Antibody Fv variants against the lineage-specific thermal regulator protein

The site on the lineage-specific thermal regulator protein posed a problem of mixed chemistry. Across its helices, strands and loops, leucine and proline surfaces lay among arginines, acidic side chains and exposed backbone. A binder had to cover the nonpolar patches while compensating the polar groups for any water it displaced.

Target sequence: MRQTPPRKPDALQGTLDLLVLKTLSLGPEHGYGIAAHVQRASDDLLRMEEGSLYPALHRMEQAGWITASWQITDNNRRARVYRLARAGHKRLSDEQARWDRLADGVGRVMRFA

Starting antibody Fv: VH: QVQLQESGPGLVKPSETLSLTCTVSGFSVDYYMWHWVRQAPGKGLEWLGVITPSGSTLYNTPFTSRLTISVDTSKNQFSLKLSSVTAADTAVYYCARLATWEENHWGQGTLVTVSS VL: EIVLTQSPDFQSVTPKEKVTITCRASQSIDDYLHWYQQKPDQSPKLLIKHADELQSGIPSRFSGSGSGTDFTLTINSLEAEDAATYYCQQLYNIPYTFGQGTKLEIK

All structures here were modeled, and all binding outcomes were predicted from them rather than measured. HC and LC mark the binder's heavy and light chains, and numbering is sequential along each chain, not by an antibody scheme.

In the starting model, HC CDR1 and CDR2 met the target between L26 and R40, while HC W101 lay against the stretch from L84 to H89. The LC loops contacted target S69, Q71, R83, L84 and R86. Each candidate was made from the running best, initially this design, and compared with it.

1. HC D30->S replaced a CDR1 aspartate that had no stable contact with the target. Predicted binding was essentially unchanged, and the mutation was not kept. The serine's backbone formed a hydrogen bond with target R40, but this contact, which did not involve the new side chain, brought no evident benefit.

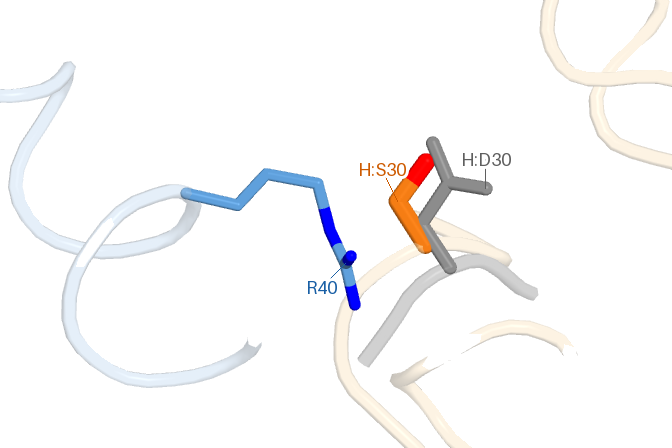
HC D30->S beside target R40, with the old side chain in gray, the new one in orange and target residues in blue. Throughout, dashed lines are the polar contacts of just the one model drawn; the text counts only contacts that most of the models share.

2. HC W101->F altered the CDR3 tryptophan that rested against target L84, A85, R86 and H89 and hydrogen-bonded to the L84 backbone. The candidate was predicted to bind about as well as the running best, so tryptophan stayed. Phenylalanine covered the same residues without the hydrogen bond, suggesting that aromatic packing mattered more than the indole NH.

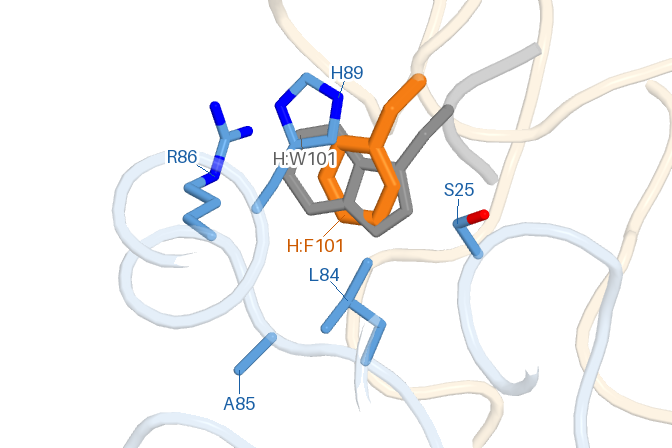
HC W101->F with target S25, L84, A85, R86 and H89.

3. LC Y92->W enlarged a CDR3 residue that lay against target R83 and bonded to it through its own backbone. The mutation was computed to be neutral and was set aside. Tryptophan reproduced both interactions, and its larger ring apparently found nothing further to engage.

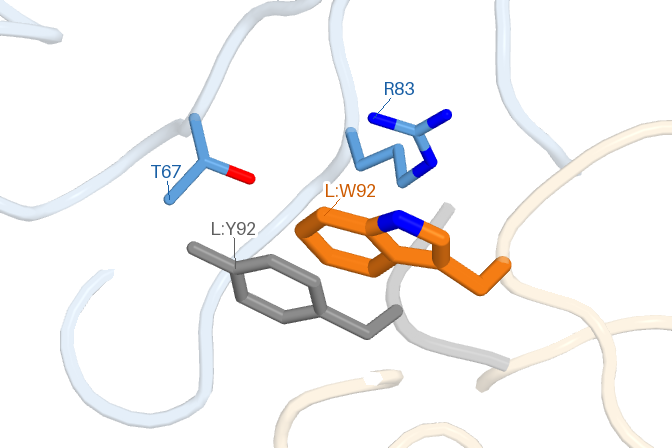
LC Y92->W with target T67 and R83.

4. HC W101->K put a flexible cation in place of the ring that covered target L84, A85, R86 and H89. This candidate was expected to be a far weaker binder and was dropped. The complex could not be modeled reliably, leaving the lysine's contacts unknown. Plausibly, the mutation both removed a broad packing surface and brought positive charge too near target R86.

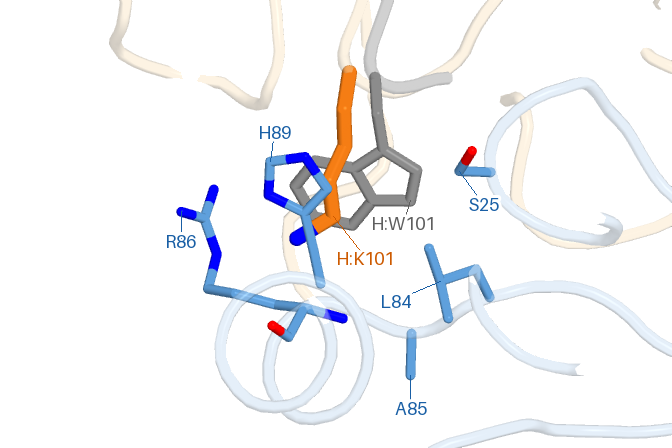
HC W101->K superimposed on the earlier design's pose, with target S25, L84, A85, R86 and H89.

5. HC M33->Y changed the CDR1 methionine that touched target G27 and P28. It was predicted to strengthen binding, and the candidate became the running best. Tyrosine extended the packing to target L26 and hydrogen-bonded to the backbone of G27 and P28. Nearby, HC Y31 settled against target R40 and bonded to its backbone. Fuller engagement of the target loop and adjoining helix probably explained the gain, though no single contact could be credited.

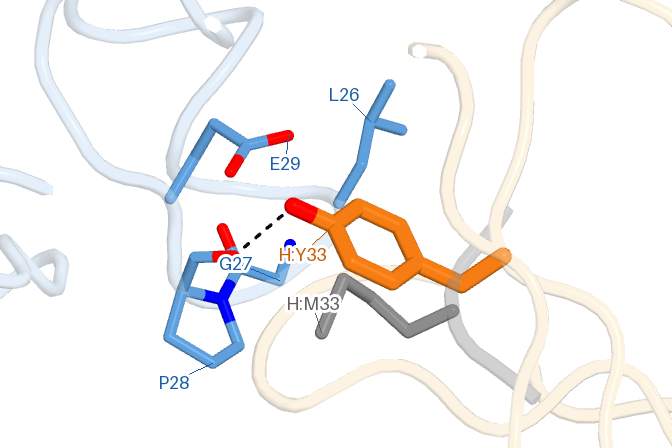
HC M33->Y with target L26, G27, P28 and E29.

6. HC D30->A removed a CDR1 carboxylate that, in the new running best, formed a salt bridge with target R40. Computed binding hardly moved, and aspartate was retained. Alanine bonded to R40 through its backbone, while HC Y31 lost its hydrogen bond to the R40 backbone. The salt bridge seemed to contribute little, as often happens when water competes well for both charges.

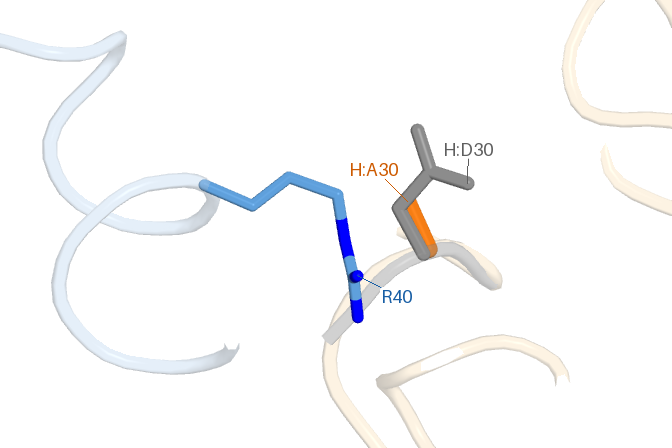
HC D30->A with target R40.

7. LC Q55->E in CDR2 and LC P95->R in CDR3 were introduced together, at positions with no persistent target contact. The candidate was predicted to bind far better, and both mutations entered the running best. LC E55 still made no steady contact, but LC R95 formed a salt bridge with target D74 and a hydrogen bond to the I72 backbone. The HC contacts also shifted: Y33 bonded to target E29, A99 met target L26, and T100 bonded to the target S25 backbone. HC Y31 released target R40, and HC Y33 lost its bond to the target G27 backbone. An arginine long enough to reach the target's strand and pair with its acid was the likeliest explanation, but neither mutation was tested alone.

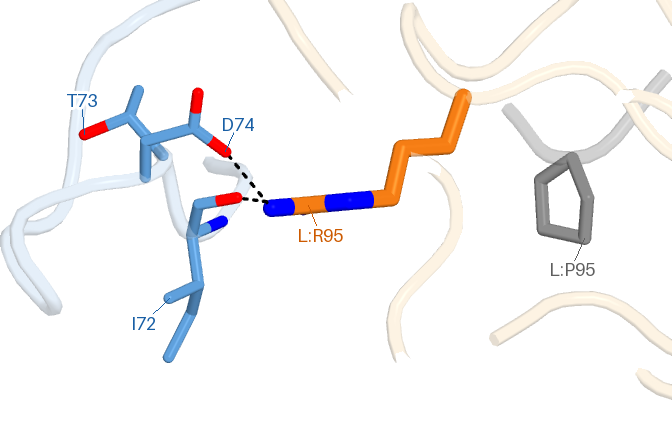
LC P95->R with target I72, T73 and D74.

8. LC Y92->F removed the hydroxyl from a CDR3 residue that leaned on target R83 and now used its backbone to bond with both Q71 and R83. No appreciable change in binding was predicted, and the running best stood. Phenylalanine preserved all these interactions, consistent with none of them needing the hydroxyl.

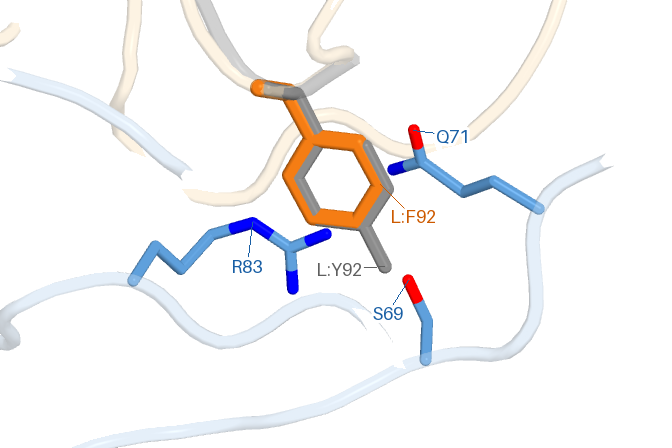
LC Y92->F with target S69, Q71 and R83.

9. LC E53->D shortened a CDR2 acid that lay along target R86 and formed a salt bridge with it. The candidate was expected to be a comparable binder and was not adopted. Aspartate gave up the packing but kept the salt bridge, so the charge pairing appeared to tolerate either length.

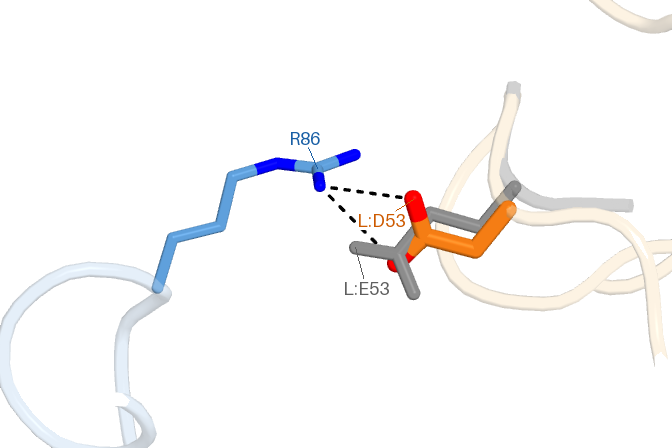
LC E53->D with target R86.

10. LC D30->Y placed an aromatic ring at a CDR1 position that only grazed target T67. The computed effect on binding was negligible, and aspartate remained. Tyrosine found no lasting partner on the target, probably because this position lay too far out on the rim.

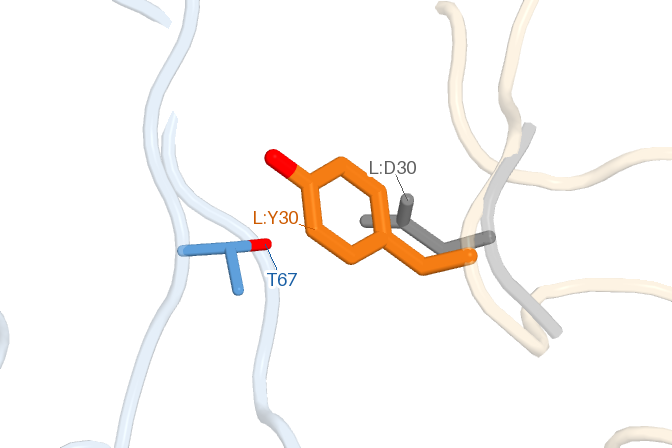
LC D30->Y with target T67.

11. LC L91->Y exchanged a CDR3 leucine that was in marginal contact with target P28. Predicted binding stayed level, leaving the running best as it was. Tyrosine brushed target P28 and R83, but the added bulk apparently made no close fit with either.

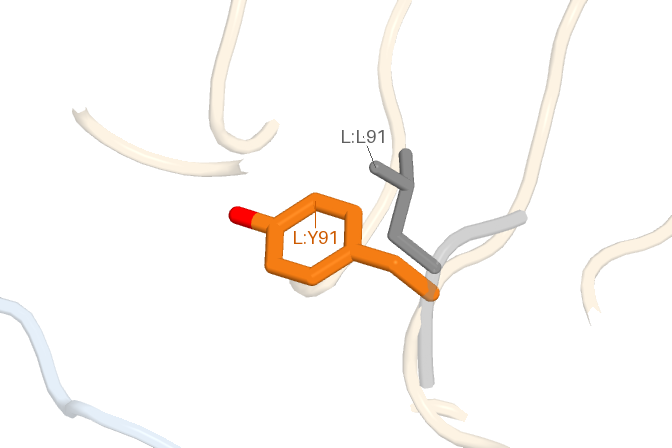
LC L91->Y, with no target residue near enough to be drawn.

12. HC Y33->F was combined with LC R95->K. The tyrosine had contacted target L26 and E29, hydrogen-bonding to the latter, and the arginine had engaged target D74 and the I72 backbone. Together the mutations were computed to be neutral, and neither was kept. Phenylalanine lost the hydrogen bond but lay against target L26, G27, E29 and H37, while lysine retained only the D74 salt bridge. HC T100 gained a bond to the target L24 backbone, and LC Y92 lost its bond to target Q71. Packing at HC 33 and positive charge at LC 95 may have sufficed, although opposing effects could have cancelled.

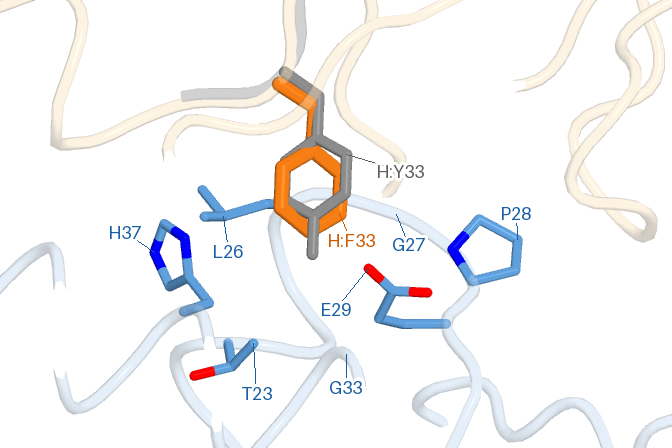
HC Y33->F with target residues including L26, G27, E29 and H37.

13. HC Y31->L in CDR1 accompanied HC W101->Y in CDR3. HC Y31 had touched target A41, while the tryptophan had covered target S25, L84, R86 and H89 and bonded to the S25 and L84 backbones. The candidate was predicted to bind much like the running best and was not carried forward. Leucine still reached target A41. The new tyrosine kept the main-chain bond with target S25 and packed against L84 and H89, without the L84 hydrogen bond. HC T100 now used its own backbone to bond with target S25, and LC I94 lost its packing against target P28 and V81. A smaller aromatic ring again seemed adequate at HC 101.

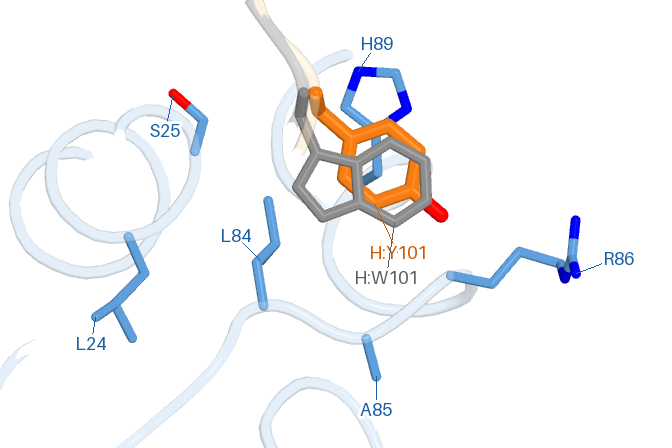
HC W101->Y with target L24, S25, L84, A85, R86 and H89.

14. HC W101->Y was next paired with LC Y92->F, changing the ring set against target S25, L84, R86 and H89 and the ring beside target R83. Binding was expected to be about the same, so both original residues stayed. HC Y101 and T100 behaved as in the previous candidate, and LC F92 preserved the contacts with target Q71 and R83. Since every aromatic residue tried at HC 101 covered target L84 and H89, that patch was probably its essential partner.

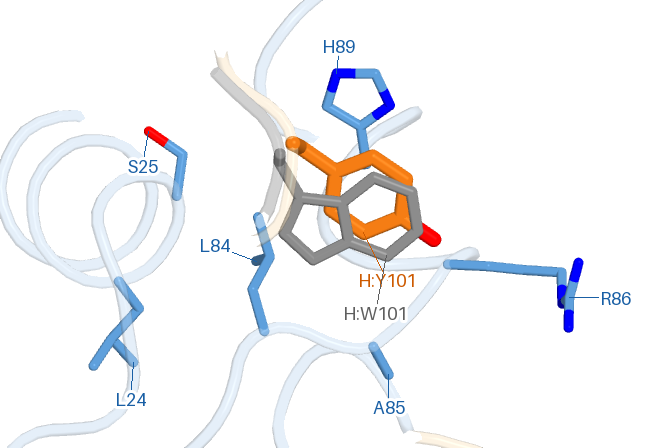
HC W101->Y among target residues including S25, L84, R86 and H89.

15. LC N93->S shortened a CDR3 side chain that rested on target Q71. The mutation was computed to be favorable and joined the running best. Serine made only glancing contact with target P28 and Q71, so the contacts did not explain the gain. One possibility was that a smaller residue eased the fit of a loop whose flanking residues, LC Y92 and I94, bonded to the target through their backbones.

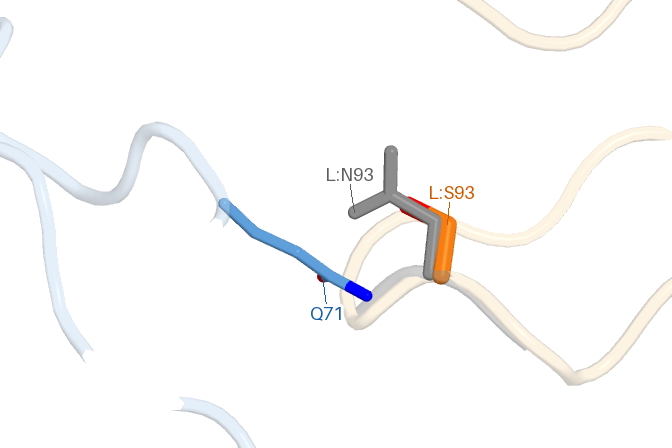
LC N93->S with target Q71.

16. HC D30->S and LC Y92->F were combined, altering the acid paired with target R40 and the tyrosine that contacted target Q71 and R83. The pair was predicted to neither strengthen nor weaken binding appreciably and was left out. Serine lost the salt bridge and only skimmed target H37 and A41, while phenylalanine kept the tyrosine's contacts. As before, the carboxylate and the hydroxyl both appeared dispensable.

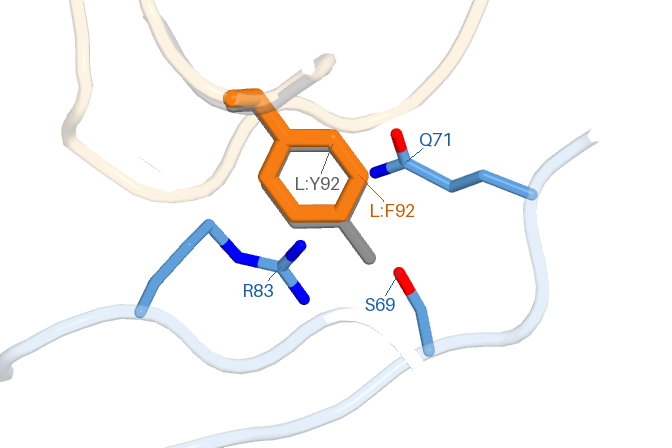
LC Y92->F beside target S69, Q71 and R83.

17. HC Y33->K replaced the CDR1 ring that lay against target L26, E29 and H37 and hydrogen-bonded to E29. The candidate was expected to be a similar binder, and tyrosine was retained. Lysine formed a salt bridge with target E29 and a hydrogen bond to the P28 backbone, while HC E102 picked up packing against target L26. These interactions plausibly offset the loss of the ring. Unlike HC 101, this position offered lysine an acidic partner.

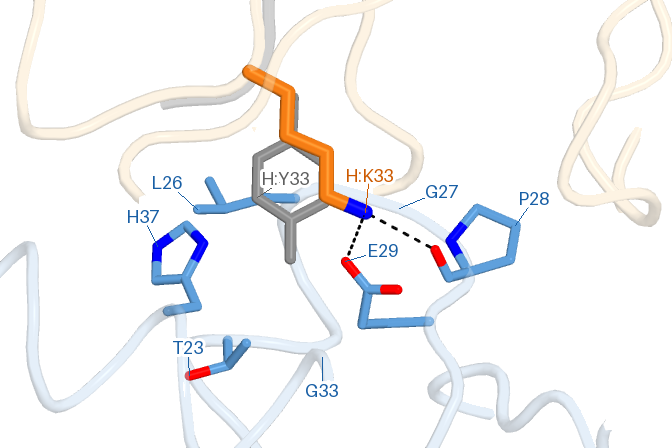
HC Y33->K with target residues including L26, P28, E29 and H37.

The best design overall was candidate 15, which carried HC M33->Y, LC Q55->E, LC P95->R and LC N93->S. It was predicted to bind far better than the starting design, and its interface was modeled with confidence.

Final antibody Fv: VH: QVQLQESGPGLVKPSETLSLTCTVSGFSVDYYYWHWVRQAPGKGLEWLGVITPSGSTLYNTPFTSRLTISVDTSKNQFSLKLSSVTAADTAVYYCARLATWEENHWGQGTLVTVSS VL: EIVLTQSPDFQSVTPKEKVTITCRASQSIDDYLHWYQQKPDQSPKLLIKHADELESGIPSRFSGSGSGTDFTLTINSLEAEDAATYYCQQLYSIRYTFGQGTKLEIK

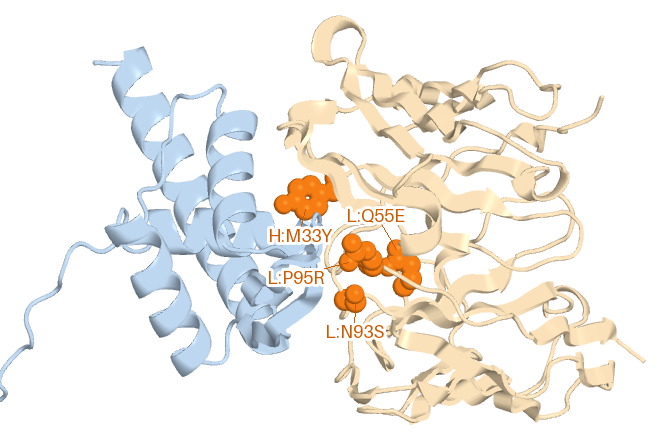
The whole final complex, with the target in pale blue, the binder in pale orange and side chains that differ from the start as orange spheres.

The predictions favored an aromatic residue at HC 101 against target L84 and H89, where tryptophan, phenylalanine and tyrosine all served. At HC 33 they favored a side chain that engaged the target's L26 to E29 stretch more fully than methionine. Tyrosine did so through packing and hydrogen bonding, lysine matched it with a salt bridge, and phenylalanine was tolerated within a paired change. In LC CDR3 they favored serine over asparagine at 93 and a long cation at 95 facing target D74, although the latter was only assessed alongside LC E55.

Around these positions, the final model placed LC D31, D52 and E53 against target R86, and LC Y32 and Y92 against target R83. Any of the aromatic rings tried suited LC 92. Extra bulk at LC 30 or LC 91 brought no predicted benefit, and the acid at HC 30 was optional. The clearest change to avoid was trading the ring at HC 101 for lysine: the predictions accepted positive charge where the target offered an acid, but not in place of aromatic packing beside target R86.